# A nanobody against a bacterial cupin, mutation by mutation

Our starting design is a nanobody that sits with all three of its CDR loops against strands and loops of a bacterial cupin type-2 domain-containing protein.

The target: MQNKFSLAAAQEALKQSGQEFTLLLEHGTLAVELYQPHETVKQTPHEQDEVYVIATGESKFFLSGETSQVRAGDFLFVPAAAEHRFLNFSPDFSTWVLFYGPKGGENGIVKKVAIP

The starting nanobody: QVQLVESGGGSVQAGGSLRLSCAASGQTLQVSRMGWFRQAPGKEREGVAALRRANGDTYYADSVKGRFTVSLDNAKNTVYLQMNSLKPEDTALYYCAAKDGLRGSFFLPEDITYWGQGTQVTVSA

Structure prediction before any mutation:
Amino acid sequence: MQNKFSLAAAQEALKQSGQEFTLLLEHGTLAVELYQPHETVKQTPHEQDEVYVIATGESKFFLSGETSQVRAGDFLFVPAAAEHRFLNFSPDFSTWVLFYGPKGGENGIVKKVAIP
Amino acid sequence: QVQLVESGGGSVQAGGSLRLSCAASGQTLQVSRMGWFRQAPGKEREGVAALRRANGDTYYADSVKGRFTVSLDNAKNTVYLQMNSLKPEDTALYYCAAKDGLRGSFFLPEDITYWGQGTQVTVSA
Repeated sequence: MQNKFSLAAAQEALKQSGQEFTLLLEHGTLAVELYQPHETVKQTPHEQDEVYVIATGESKFFLSGETSQVRAGDFLFVPAAAEHRFLNFSPDFSTWVLFYGPKGGENGIVKKVAIP
Repeated sequence: QVQLVESGGGSVQAGGSLRLSCAASGQTLQVSRMGWFRQAPGKEREGVAALRRANGDTYYADSVKGRFTVSLDNAKNTVYLQMNSLKPEDTALYYCAAKDGLRGSFFLPEDITYWGQGTQVTVSA
């Protein structure tokens, strides 16, 4: 069973297909894609909670009225249905996207642990 | 590419049942969700039911909950819509739909990757 999904191989798949995303793994509610946007587009709110792990490049990131700068290595949590989009992303920008959990997102409080 | 071919449409009296089938062929590895839309004359195309292939989870429009059931035969790569307790307002052209990946929503037509040609369902009073 293959358990490694190479970033380079996923990027090549996107180059070959011309698509913005490629689905790599599904298990239960979990789905994993590599996403490489071509244009700044308002994202349709997603039905599940999701996580972005920035793989290459950098971008501004809009989430629910706030904008931040993000770059390779950054982890972004986006609750289900939240309005979000990547803005002014670099030409080499790409990100892993992980969708998980029930439609409408997990219930309850989002516990955030502050890191100095 | 994926091709979707619907069958099973027809005419039935109110209270009756129909079962729609949609056979998918081609390169379906990227297809995460499959399901059904419908369009009545003079109305916008609306989502009816969806099934997530990886885990079998199902989702329904409020107007059909309890009456319609979506299911999948993985071996035949075929999605079904069982329609019970049909009402005249269910009359529409029914489209099979398939969506690559998990980005966006199945219930928004603009997020759908592949469409079938549609099969007519007519429910008389």

We number residues sequentially along each chain, without an antibody scheme. Every structure and outcome here is computed, not measured.

In CDR1, Gln30 hydrogen-bonds to target Thr22 and Leu23. In CDR2, Arg52 forms a salt bridge with target Glu26. From CDR3, Leu102 lies against target Ala31 and Phe99, and Arg103 among target Phe21, Tyr35, His46 and Phe99. Each trial mutates the current lead, our best nanobody so far, and is compared with it.

## Trial 1: alanine 54 to tryptophan

Changing alanine 54 to tryptophan in CDR2 is predicted to be very harmful. Alanine's methyl group rests on target Glu26, whereas the mutant cannot be placed reliably on the target. There is probably no room for an indole ring, and alanine stays.

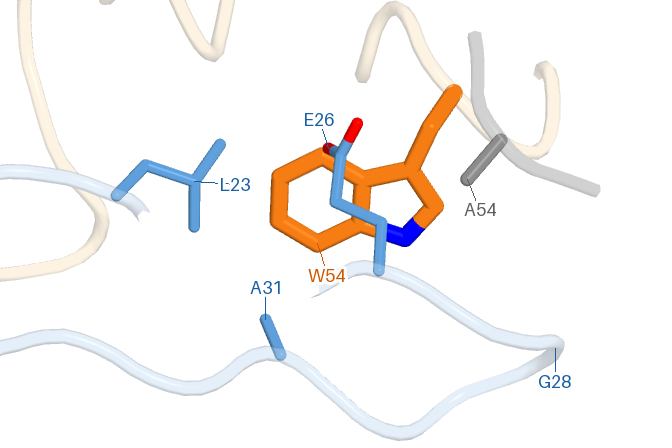
Alanine 54 to tryptophan, with the old side chain gray, the new one orange, and target Leu23, Glu26, Gly28 and Ala31 blue. The close-ups each come from a single predicted structure, whose polar contacts are dashed; the text counts only contacts that most of the models share.

## Trial 2: serine 32 to lysine

Serine 32 to lysine, in CDR1, comes out far behind in the prediction. Serine only grazes target Leu23 and Glu26. You might expect lysine to pair with that glutamate, but no convincing complex emerges, perhaps because the long chain crowds the site. We keep serine.

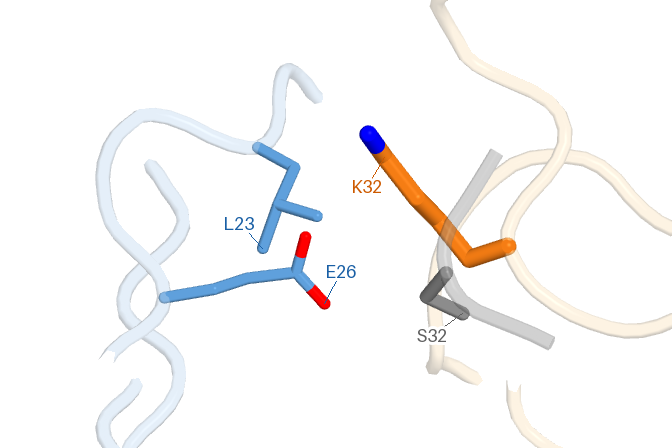
Serine 32 to lysine, beside target Leu23 and Glu26.

## Trial 3: aspartate 100 to glutamate

With aspartate 100 to glutamate in CDR3, predicted binding is essentially unchanged. Both acids lean on target Phe21, so the extra methylene seems to add little. The current lead stands.

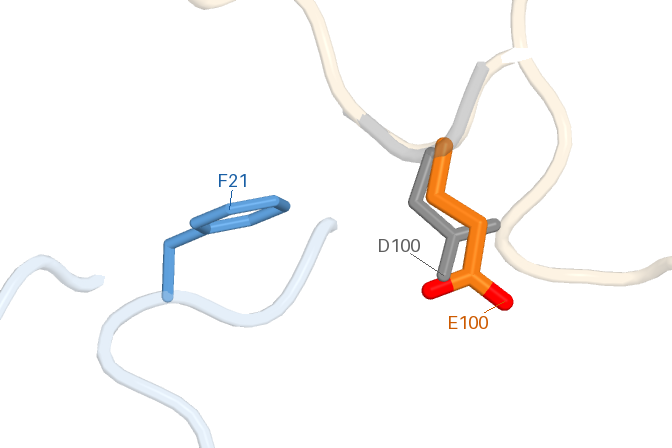
Aspartate 100 to glutamate, beside target Phe21.

## Trial 4: tyrosine 59 to arginine, glycine 104 to aspartate

Combine tyrosine 59 to arginine in CDR2 with glycine 104 to aspartate in CDR3, and the modelled interface deteriorates sharply. In the current lead, Tyr59 touches target Lys103, and Gly104's backbone hydrogen-bonds to target His46. The mutant's placement is uncertain. Arginine may repel the lysine, or aspartate may not fit where glycine does. Neither is kept.

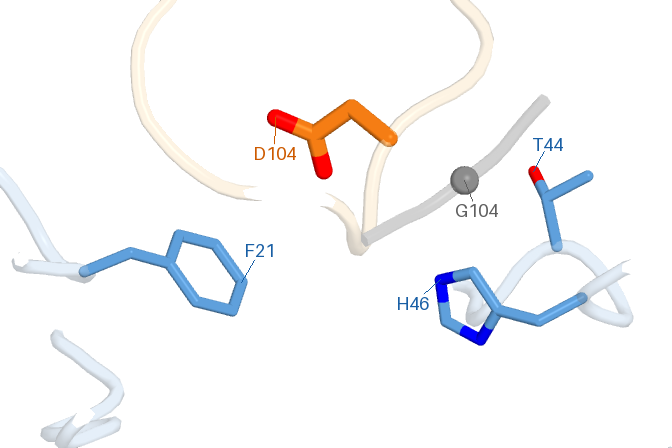
Glycine 104 to aspartate, with target Phe21, Thr44 and His46.

## Trial 5: threonine 113 to histidine

Changing threonine 113 to histidine in CDR3 is predicted to be helpful. Threonine has no consistent partner on the target, while histidine reaches target Phe21, plausibly because one flat ring packs well against another. The binder's Arg103 also gains a hydrogen bond to target Tyr35. This becomes the current lead.

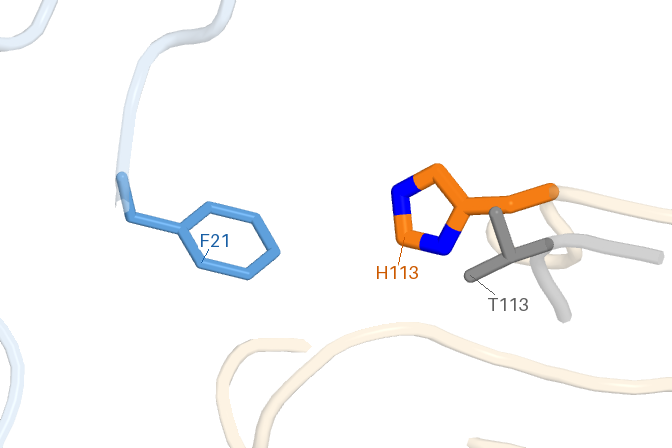
Threonine 113 to histidine, beside target Phe21.

## Trial 6: threonine 58 to valine

Threonine 58 to valine, in CDR2, is predicted to be harmless, though no better. Threonine's backbone hydrogen-bonds to target Lys103; valine, similar in shape but nonpolar, makes no lasting contact. Meanwhile, the binder's Arg103 trades a hydrogen bond with target Tyr35 for one with target Gln43. These shifts seem to matter little overall, and threonine stays.

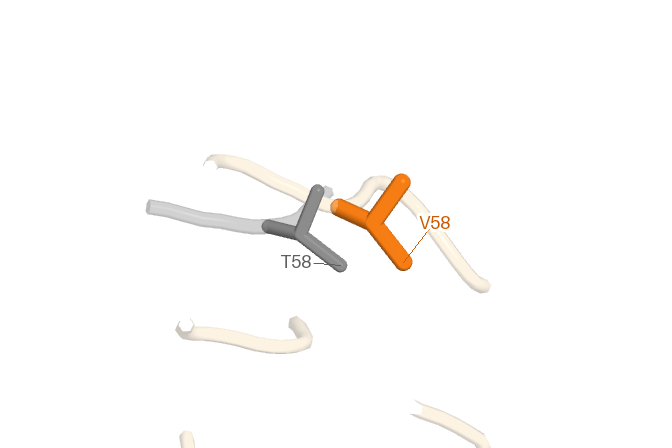
Threonine 58 to valine, with no target residue near enough to be drawn.

## Trial 7: leucine 29 to phenylalanine, serine 32 to aspartate

With leucine 29 to phenylalanine and serine 32 to aspartate, both in CDR1, predicted binding is greatly reduced. In the current lead, Leu29 brushes target Leu23, and Ser32 now hydrogen-bonds to target Glu26. The mutant finds no dependable orientation and is dropped. Aspartate would put acid beside acid, and since lysine also fares badly, position 32 may need something small and neutral. The bulkier phenylalanine could also be responsible.

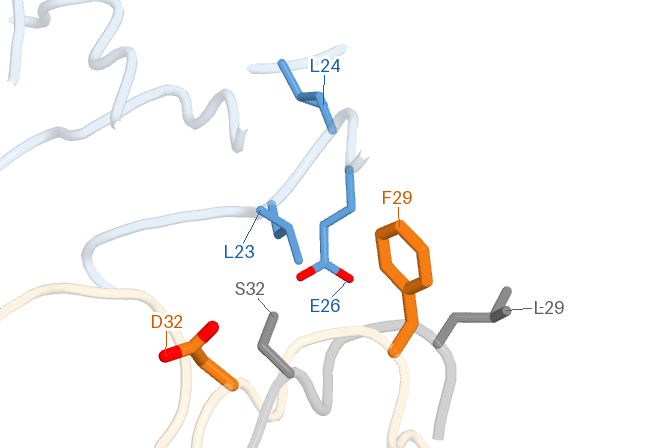
Leucine 29 to phenylalanine and serine 32 to aspartate, with target Leu23, Leu24 and Glu26.

## Trial 8: tyrosine 59 to histidine, glycine 101 to proline

Tyrosine 59 to histidine in CDR2, paired with glycine 101 to proline in CDR3, comes out far behind in the prediction. Tyr59 lies against target Glu47 and Lys103, and Gly101 skims target Phe21 and Glu33. The mutant complex is too uncertain to read. Histidine may offer less packing, or proline may distort the loop. We discard both.

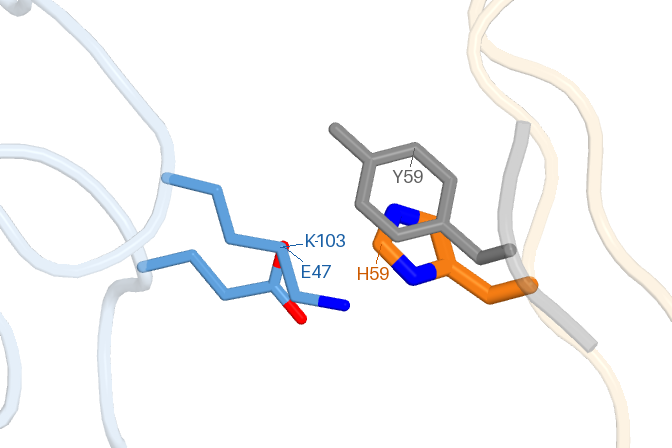
Tyrosine 59 to histidine, with target Glu47 and Lys103.

## Trial 9: glycine 101 to arginine

Change glycine 101 to arginine, and the modelled interface deteriorates severely. Glycine makes only glancing contact with target Phe21 and Glu33. Arginine could in principle suit both, yet no credible arrangement appears. CDR3 may need glycine's small size or backbone freedom here, and glycine stays.

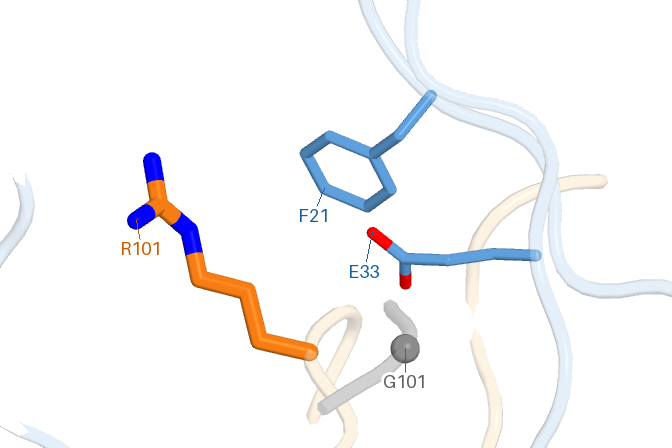
Glycine 101 to arginine, with target Phe21 and Glu33.

## Trial 10: glycine 101 to proline

On its own, glycine 101 to proline is predicted to be very harmful. Glycine's light touch on target Phe21 and Glu33 gives way to an ill-defined complex, which again suggests a need for a small, flexible residue. Proline alone could therefore account for trial 8, leaving the effect of histidine 59 unknown. The current lead stands.

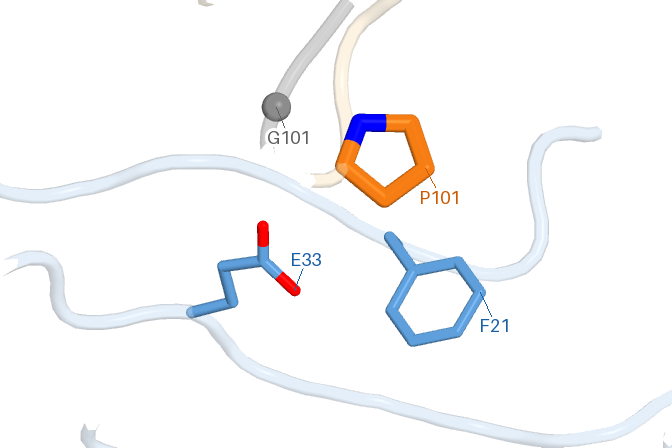
Glycine 101 to proline, with target Phe21 and Glu33.

## Trial 11: aspartate 100 to glutamate

Aspartate 100 to glutamate returns, now alongside the binder's His113, and predicted binding is about the same. Either acid rests on target Phe21. Elsewhere in the binder, His113 loses its contact with that ring, and Arg103 moves a hydrogen bond from target Tyr35 to target His46. We keep aspartate.

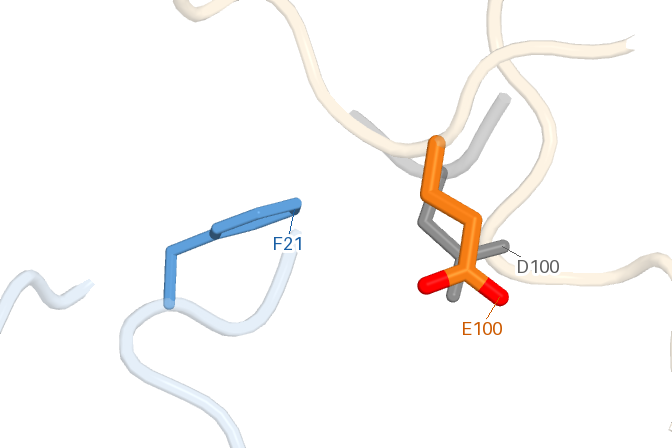
Aspartate 100 to glutamate, next to target Phe21.

## Trial 12: glutamine 30 to isoleucine, arginine 103 to tyrosine

With glutamine 30 to isoleucine in CDR1 and arginine 103 to tyrosine in CDR3, predicted binding is sharply reduced. Gln30 hydrogen-bonds to target Thr22 and the backbone of target Leu23. Arg103 lies along target Phe21 and Tyr35 and hydrogen-bonds to target Tyr35 and Tyr52. The mutant has no trustworthy placement. Isoleucine's side chain cannot form hydrogen bonds, and tyrosine's rigid ring may fit poorly, so either could be the cause. Neither goes forward.

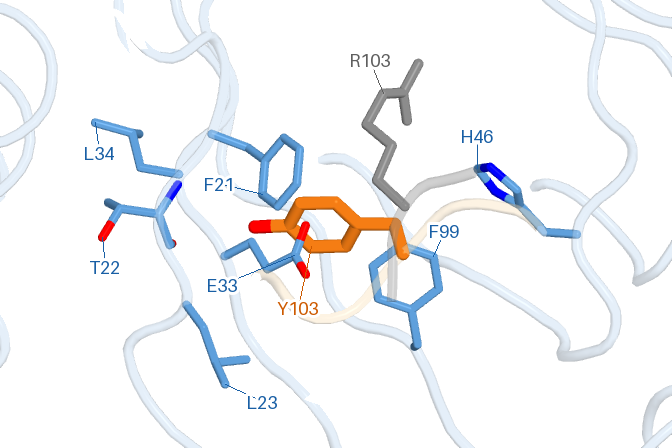
Arginine 103 to tyrosine, overlaid on the earlier design's pose, with target residues including Phe21, Glu33, His46 and Phe99.

## Trial 13: tyrosine 59 to aspartate, leucine 102 to methionine

Tyrosine 59 to aspartate in CDR2, paired with leucine 102 to methionine in CDR3, comes out ahead in the prediction. Where tyrosine lies against target Glu47 and Lys103, aspartate forms a salt bridge with the lysine, though it sits near the glutamate's like charge. Methionine keeps leucine's contacts with target Ala31 and Phe99, and its backbone hydrogen bond to target Glu33. The gain could come from the charge pair, methionine's more pliable fit, or both. Both enter the current lead.

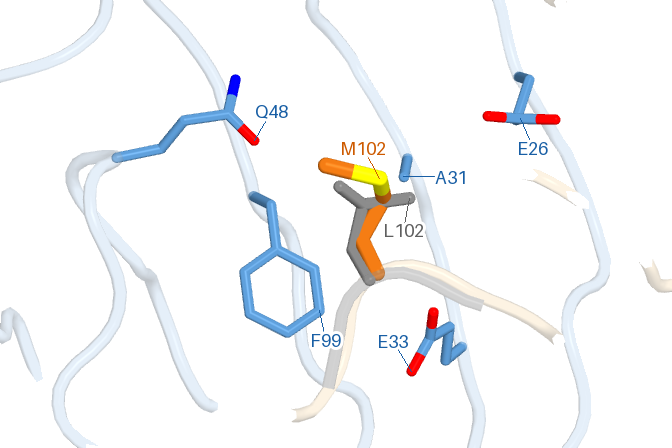
Leucine 102 to methionine, with target residues including Ala31, Glu33 and Phe99.

## Trial 14: aspartate 59 to alanine, methionine 102 to glycine

Combine aspartate 59 to alanine with methionine 102 to glycine, and the modelled interface deteriorates badly. Alanine cannot form the salt bridge to target Lys103, and glycine has no side chain to cover target Ala31 and Phe99. No reliable complex results, and we cannot say which loss matters more. Aspartate and methionine stay.

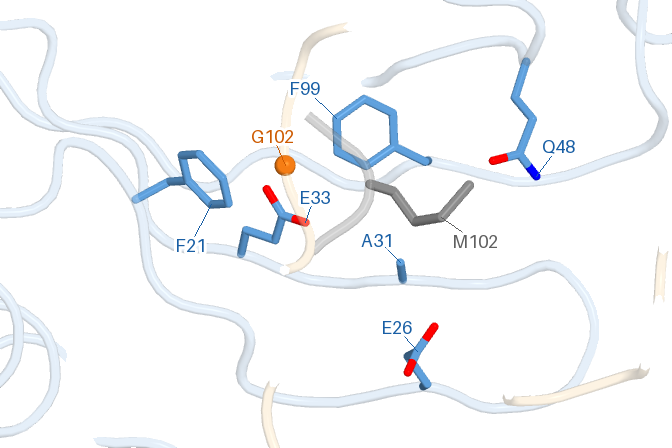
Methionine 102 to glycine, overlaid on the earlier design's pose, with target residues including Ala31, Glu33 and Phe99.

## Trial 15: aspartate 100 to asparagine, arginine 103 to methionine

With aspartate 100 to asparagine and arginine 103 to methionine, both in CDR3, predicted binding is improved. Asp100 by now only grazes target Phe21, and asparagine lightly touches target Gln19 as well. Methionine gives up arginine's hydrogen bond to target Tyr52, keeps the contacts with target Phe21 and Tyr35, and adds target Phe99. A flexible nonpolar chain plausibly suits these aromatic rings, although asparagine may contribute too. Both are carried forward.

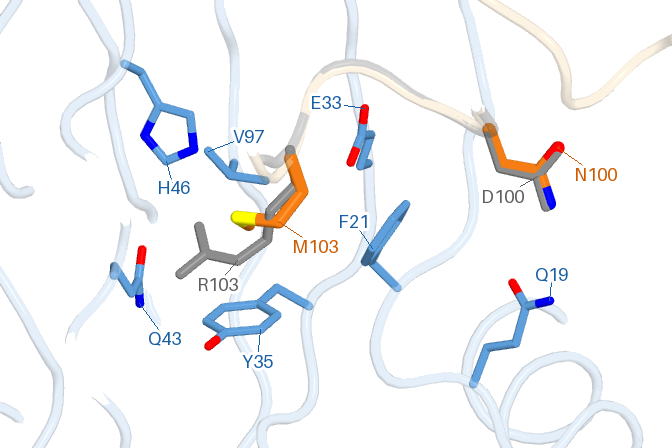
Arginine 103 to methionine and aspartate 100 to asparagine, with target residues including Gln19, Phe21 and Tyr35.

## The resulting design

The best design overall carries Asp59, Asn100, Met102, Met103 and His113. It comes out far ahead of the start in the prediction, with a confidently modelled interface.

Its sequence: QVQLVESGGGSVQAGGSLRLSCAASGQTLQVSRMGWFRQAPGKEREGVAALRRANGDTDYADSVKGRFTVSLDNAKNTVYLQMNSLKPEDTALYYCAAKNGMMGSFFLPEDIHYWGQGTQVTVSA

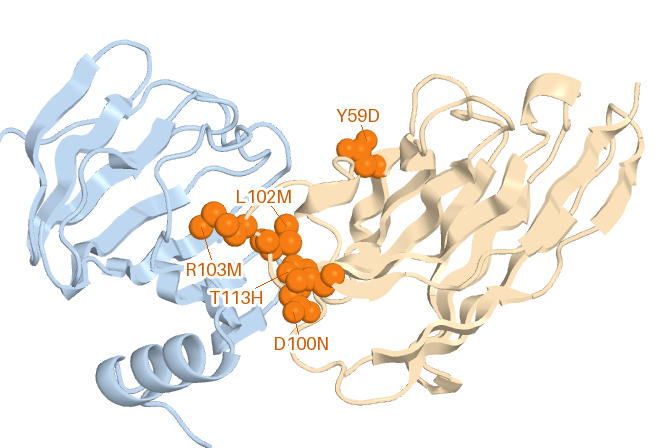
The whole final complex, with the target pale blue, the binder pale orange, and side chains that differ from the start as orange spheres.

## What this target wants from a binder

The predictions favor flexible, nonpolar side chains at binder positions 102 and 103, covering target Phe21, Ala31, Tyr35 and Phe99. Around them, they favor polar partners: Gln30 for target Thr22 and the Leu23 backbone, Ser32 and Arg52 for target Glu26, and the backbone of Gly104 for target His46.

Histidine at binder position 113 helps on its own, whereas Asp59, Asn100 and the two methionines arrive only in pairs. Neither His113's ring contact nor Asp59's salt bridge persists as a steady contact in the final model, so we should not lean heavily on those explanations.

The predictions also favor keeping the binder's small residues small. Avoid tryptophan at 54, lysine at 32, and arginine or proline at 101. On the weaker evidence of paired mutations, be wary of acids at 32 or 104, a positive charge at 59, a nonpolar residue at 30, a rigid ring at 103, and losing the side chain at 102.